Researcher: The target is a CarD-like/TRCF RNAP-interacting domain-containing protein from an unclassified Clostridium.

Target sequence: MNIVNENVNHSVFGTGTIIELKDNKISVQFQESFGTKVFLYPDAFESFLKVSNPIVEQEILQELKVKQQREEVLKEKQRKEQELREKMEKLNPPKKKRVKRT

Starting minibinder sequence: GRESLKEVAKKAMAGDLKALRAAVRVVREERRKLEKAKREGKEYPEGEVLSYFLDILERYGGPKPNVTLEELLDKLEAVVKKLEKKIEKNQ

In silico complex, binder last:
């Protein structure tokens, strides 16, 4: 879906229009006082931007949800790997004992 | 990365002077990246970076037309200096 020319609202900059989508970035032209600003796509729609067209907004939120789910899976995998590493070090500490003389 | 900016801005909203100083350092780094991107003809996500710190600006004076990383940095530095003087008076 092409989102160029869609209207967006920013919590501080107000209403703007998407004028370009390239790679993971969008350019939004706000009213003359704020000018054109660049945001990350779809990340900015988590908190900063909302599209006026509800059909387009729903599709963007779905892309954002998918990206966030992938990030959560990665975090959980990294946390479990860290926990396993810590358990193994606790059970088998890497220490070399000196032999005592009798 | 993006999570680092989010965490720094969140901590700075709590008003801790150390967190606000860290926000100044992070925004200075982003300004350097913006300047490098401009020299290389590349786009930099200035709107995204500004958006993380706008709550702080609203708390201490609100955004002005044509808000930039330079203006954000100037305002954050002013907030830090104001808090430093306040702590100095109380000691």

Modeller: Every structure and binding effect discussed here is predicted by computation, not measured.

Researcher: What does P63I do, in a loop of the binder?

Modeller: It gives a predicted loss. Pro63 rests against the target's Val12, and with isoleucine there the binder cannot be placed reliably. Both side chains are nonpolar, so proline may matter for the way its ring restricts the loop. The starting design remains our template, the design each variant is built on and compared with.

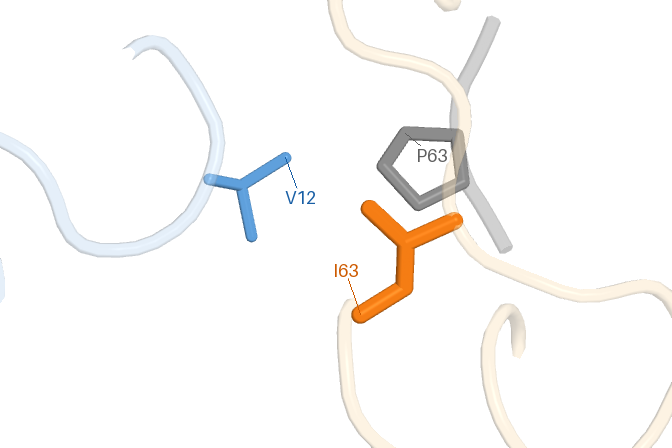
P63I beside target Val12, with the old side chain in gray, the new one in orange and the target in blue. Only one of the repeated predictions is pictured each time, with dashes for its possible hydrogen bonds; only those that persist from model to model count as bonds in the text.

Researcher: And E43R, in another binder loop?

Modeller: Predicted affinity is far lower. Glu43 sits near the target's Glu20, so replacing a like charge with an opposite one looks attractive. Yet the variant has no dependable binding pose, and the old contact doesn't explain why.

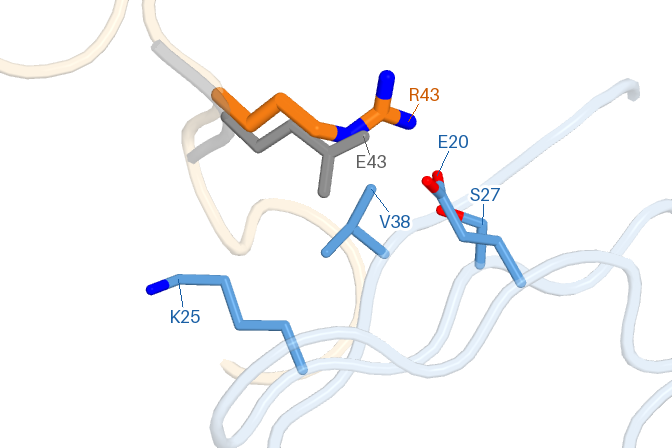
E43R overlaid on the template's pose, near target Glu20, Lys25, Ser27 and Val38.

Researcher: What about Y52E with Y60F, both in the binder's third helix?

Modeller: The pair comes out far behind in the prediction, with no clear placement on the target. Tyr52 normally lies against the target's Phe48, while Tyr60 has no steady contact. A carboxylate is probably a poor partner for that aromatic ring, but the effects of the two swaps can't be separated.

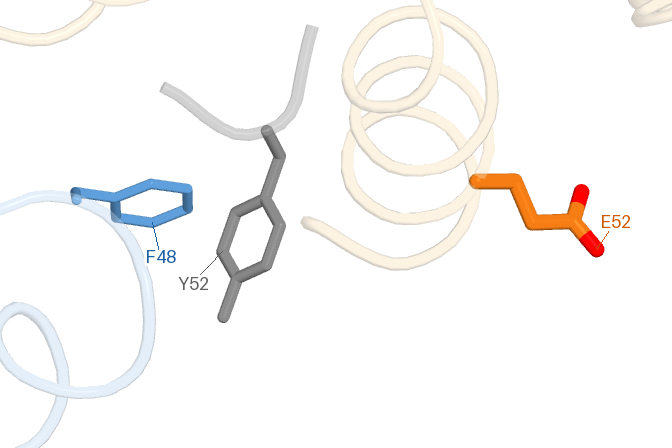
Y52E overlaid on the template's pose, beside target Phe48.

Researcher: How does E46Y fare, in the same helix?

Modeller: It is expected to be a much weaker binder. The binder's Glu46 only grazes the target's Val38, yet with tyrosine the arrangement of the complex becomes uncertain. So slight a contact doesn't account for the loss, though the ring may be hard to accommodate.

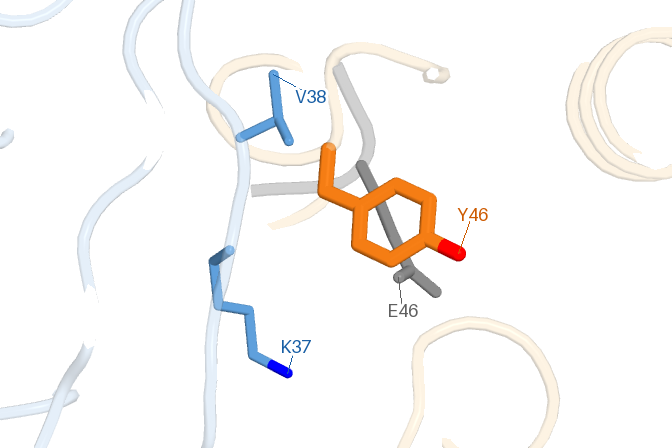
E46Y superimposed on the template's pose, with target Lys37 and Val38.

Researcher: Suppose the loop after that helix takes K64W and P65V.

Modeller: The modelled interaction gets much weaker. In the template, Lys64 brushes the target's Phe34 and Pro65 sits against its Ser33, whereas the variant finds no convincing pose. Added bulk, lost charge or the removal of proline's rigidity could each contribute.

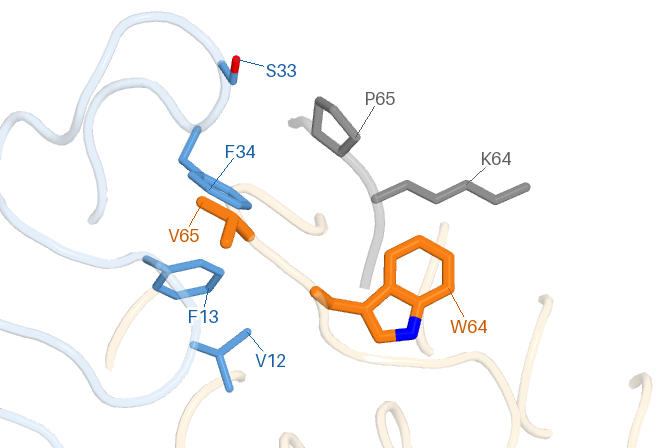
K64W and P65V laid onto the template's pose, near target Val12, Phe13, Ser33 and Phe34.

Researcher: What happens with G47Y, in the third helix?

Modeller: There is a large predicted loss. Gly47 makes a backbone-to-backbone hydrogen bond with Val38, on a strand of the target. The tyrosine variant can't be positioned with confidence. My inference is that glycine, having no side chain, lets the two backbones approach closely.

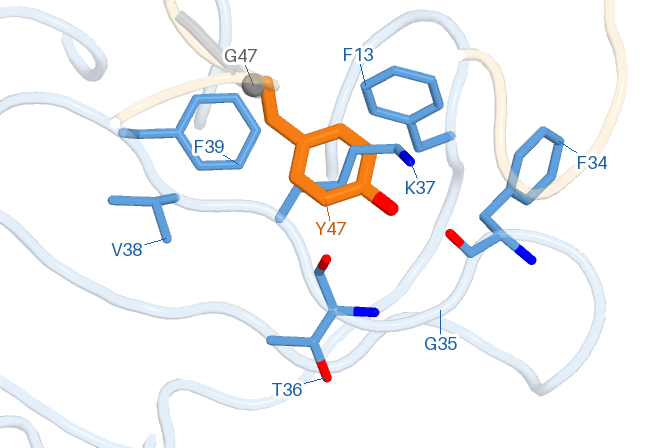
G47Y overlaid on the template's pose, among target residues including Phe13, Lys37, Val38 and Phe39.

Researcher: And V67G, in the loop after the third helix?

Modeller: Predicted affinity is far higher. Val67 touches the target's Phe13 and hydrogen-bonds through its backbone to the target's Lys37. Glycine gives up the packing and keeps the bond, so these contacts alone don't explain the gain. Perhaps its wider range of backbone angles lets the loop settle with less strain. This variant becomes the template.

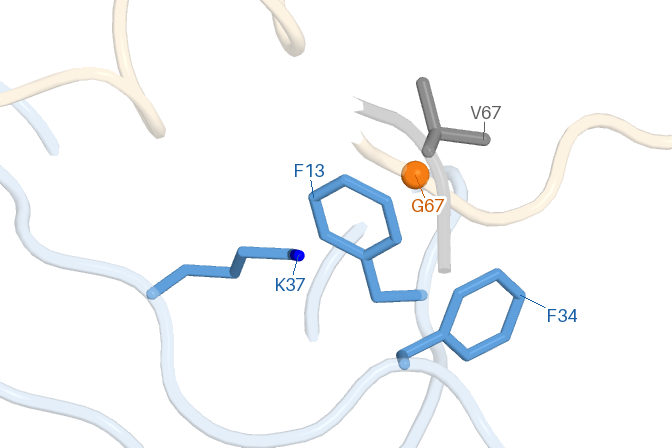
V67G with target Phe13, Phe34 and Lys37.

Researcher: What do E48Q and L50E do together in the third helix?

Modeller: Predicted affinity is about the same. The binder's Glu48 hydrogen-bonds to the backbone of target Leu40 and lies against Leu40 and Ala44. Glutamine keeps all that, adding a backbone bond with the target's Val38 and contact with its Phe39 and Phe48. Binder position 50 meanwhile trades packing against target Phe13 and Lys37 for a salt bridge to Lys37. These changes may offset each other, and the template stays as it is.

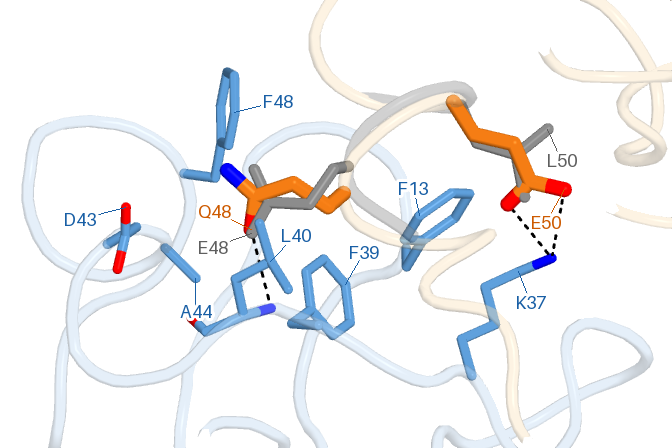
E48Q and L50E among target residues including Phe13, Lys37, Phe39, Leu40 and Phe48.

Researcher: What if E48Q is paired with D55P, also in that helix?

Modeller: That variant comes out ahead in the prediction. Gln48 keeps the hydrogen bond and packing with target Leu40 but loses the contact with target Ala44. Neither aspartate nor proline at binder position 55 touches the target steadily, so the contacts offer no clear reason. Removing two negative charges may help, or proline may reshape the helix, but neither swap can take the credit alone. Both join V67G in the template.

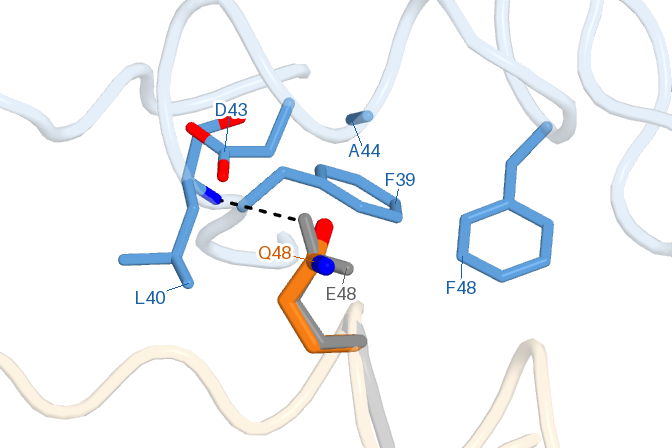
E48Q with target Phe39, Leu40, Asp43, Ala44 and Phe48.

Researcher: How about E46L with Q48G, on either side of the binder's Gly47?

Modeller: The modelled interaction gets far weaker. In this template, Glu46 shares a backbone hydrogen bond with target Val38, and Gln48 engages target Leu40. The variant has no trustworthy pose. Glycine removes the side chain that reaches Leu40 and may loosen the helix, though the leucine could also be responsible.

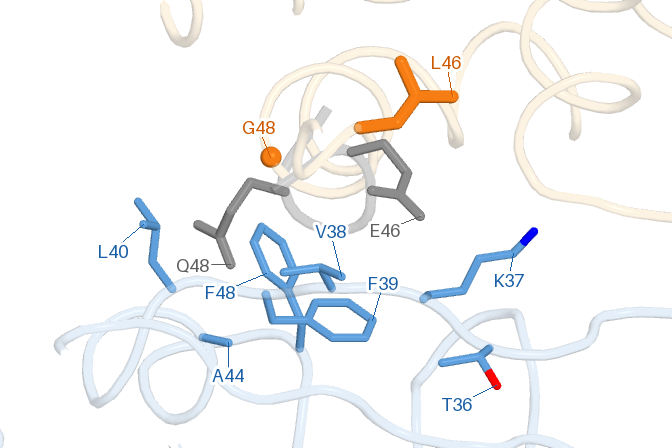
E46L and Q48G laid onto the template's pose, near target residues including Val38, Phe39 and Leu40.

Researcher: And S51I in the helix with G67E in the loop?

Modeller: Together they bring a large predicted loss and leave the binding geometry unresolved. Ser51 hydrogen-bonds to the target's His10 and nestles against its Phe48, and isoleucine has no hydroxyl for such a bond. Glutamate also replaces the glycine whose backbone bonds to target Lys37, possibly restricting the loop. Either swap could do the damage.

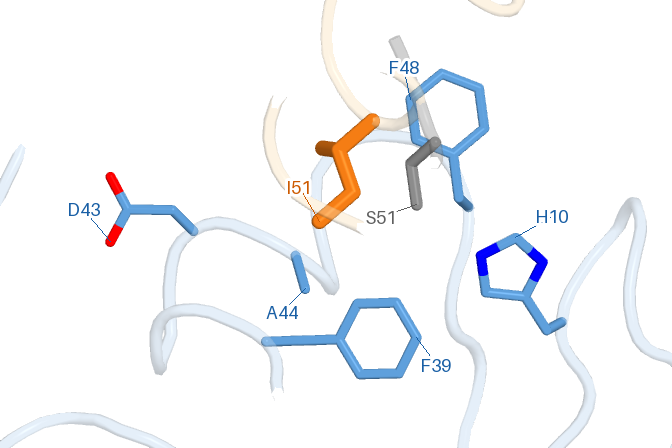
S51I with target His10, Phe39, Asp43, Ala44 and Phe48.

Researcher: What about S51V with the loop swap T68W?

Modeller: This too is expected to be a much weaker binder, again without a reliable pose. Valine can't supply serine's side-chain bond to target His10, and tryptophan adds bulk where Thr68 just skims target Lys37. Both variants that replace Ser51 suggest that a small polar residue suits that spot, but each carries a second swap.

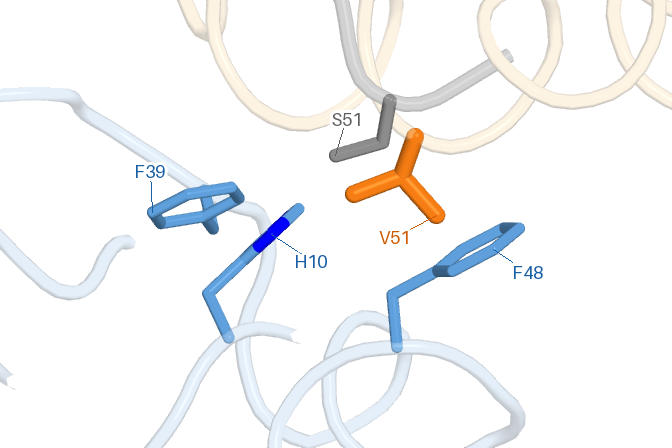
S51V with target His10, Phe39 and Phe48.

Researcher: How does G47F do on this template?

Modeller: It falls far behind in the prediction. The new ring reaches the target's Phe13, Lys37 and Phe39, but binder positions 46 and 47 both lose their backbone bonds to target Val38. Binder Leu50 leaves Phe13, and binder Glu43 moves away from target Glu20. The binder's Lys6, Gln48 and Tyr52 pick up the target's Glu46, Phe48 and Ser47, respectively. The binder seems to shift to fit the ring, gaining packing that doesn't make up for the backbone pairing.

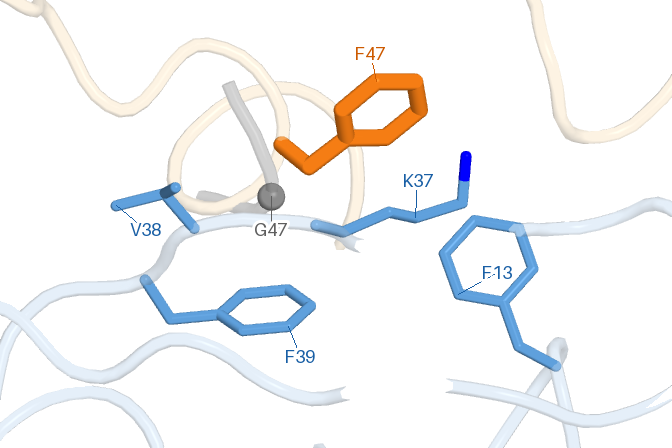
G47F with target Phe13, Lys37, Val38 and Phe39.

Researcher: And a smaller side chain there, G47S?

Modeller: Predicted affinity is again much lower. Serine touches target Phe39 but loses the backbone bond to Val38, and binder Pro45 comes off both of those residues. The binder's Glu43 exchanges its closeness to target Glu20 for a salt bridge with target Lys25, while its Gln48 and Asn66 gain contact with target Phe48 and Phe34. Even a small side chain appears to disturb the close fit along the strand.

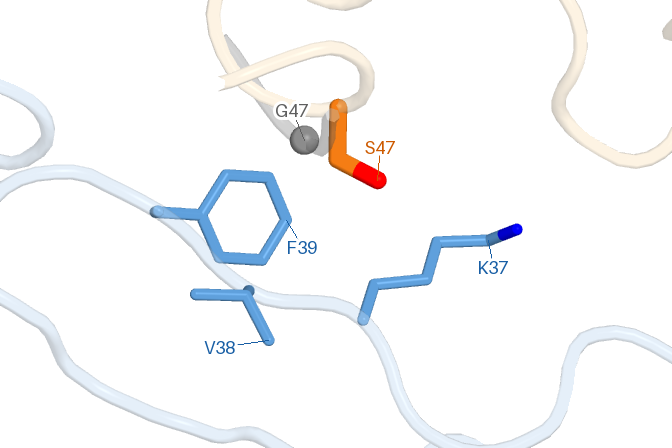
G47S with target Lys37, Val38 and Phe39.

Researcher: What comes of Y52N with L54V, further along the helix?

Modeller: The prediction is essentially level with the template, so neither is kept. Asparagine hardly reaches the target's Phe48, where Tyr52 rests. Valine keeps Leu54's contact with target Val12 but loses target Phe13. This part of the helix seems to tolerate less packing, at least with these two swaps together.

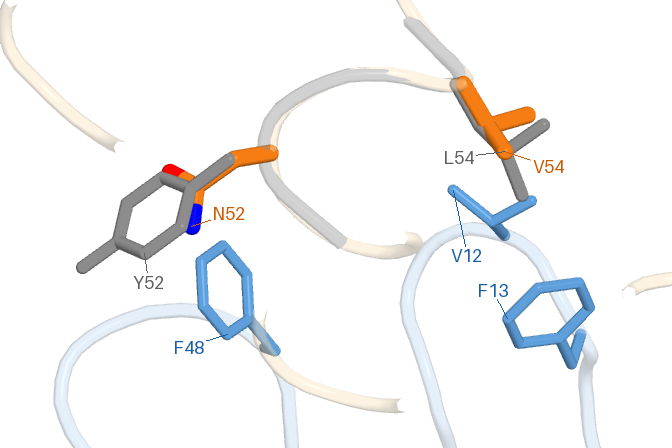
Y52N and L54V with target Val12, Phe13 and Phe48.

Researcher: What does G47L give?

Modeller: A large predicted loss. Where glycine bonds to the backbone of target Val38, leucine leaves the complex without a well-defined arrangement. Aliphatic, aromatic and small polar replacements all fare badly, which points to a lack of room for a side chain.

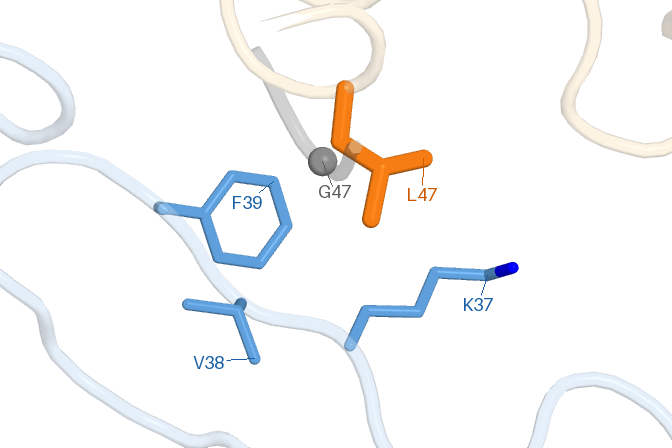
G47L with target Lys37, Val38 and Phe39.

Researcher: And T68E, in the binder's loop?

Modeller: The modelled interaction is about as strong as before. Glutamate turns threonine's glancing contact with target Lys37 into a salt bridge. Pairing charges costs them some of their contact with water, which may cancel the benefit. The template keeps Thr68.

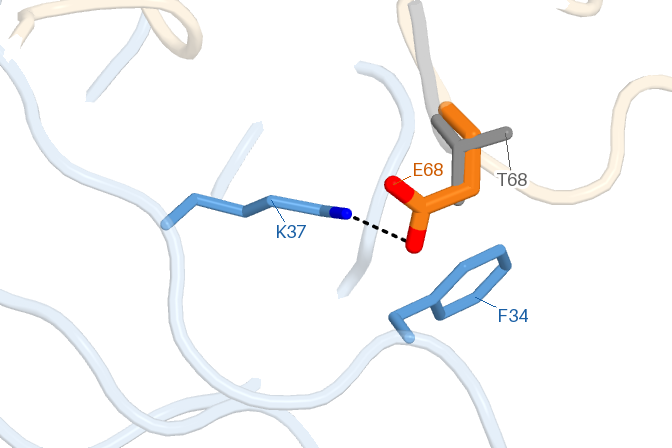
T68E with target Phe34 and Lys37.

Researcher: How does Q48W fare in the third helix?

Modeller: It is expected to be a weaker binder. Tryptophan spreads over the target's Leu40, Asp43, Ala44 and Phe48 and gains a backbone bond with Val38, but it loses glutamine's hydrogen bond to the Leu40 backbone. Glutamate makes that bond too, so it may be worth more than the extra packing.

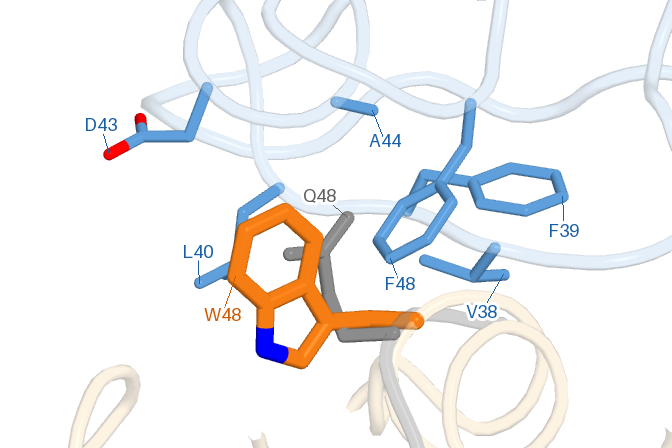
Q48W with target Val38, Phe39, Leu40, Asp43, Ala44 and Phe48.

Researcher: Which design is best overall?

Modeller: The template carrying E48Q, D55P and V67G. Its predicted affinity is far higher than the starting design's, and its interface is modelled with confidence.

Final sequence: GRESLKEVAKKAMAGDLKALRAAVRVVREERRKLEKAKREGKEYPEGQVLSYFLPILERYGGPKPNGTLEELLDKLEAVVKKLEKKIEKNQ

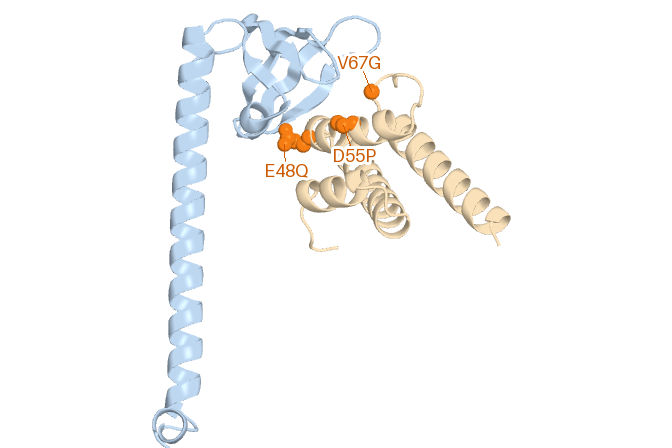
The whole final complex, with the target in pale blue, the binder in pale orange and the E48Q, D55P and V67G positions as orange spheres.

Researcher: So what does this target want from a binder?

Modeller: The predictions favor a close backbone fit against the target strand around Val38. Binder positions 46 and 47 supply the hydrogen bonds, with Pro45 packed alongside, and glycine at 47 is the clearest preference. Position 48 appears to want a side chain such as glutamine that can bond to the backbone of target Leu40. Less certainly, position 51 suits a small polar residue facing target His10.

Binder Leu50, Tyr52 and Leu54 cover the target's nonpolar Val12, Phe13 and Phe48, with some room for substitution. In the following loop, the predictions favor proline at 63 and glycine at 67, whose backbone bonds to target Lys37. They argue against any side chain at 47, arginine at 43, and bulky rings at 46 or 48. Added salt bridges to Lys37 bring no evident predicted gain, and extra packing is a poor trade when it costs the hydrogen bonds along the strand.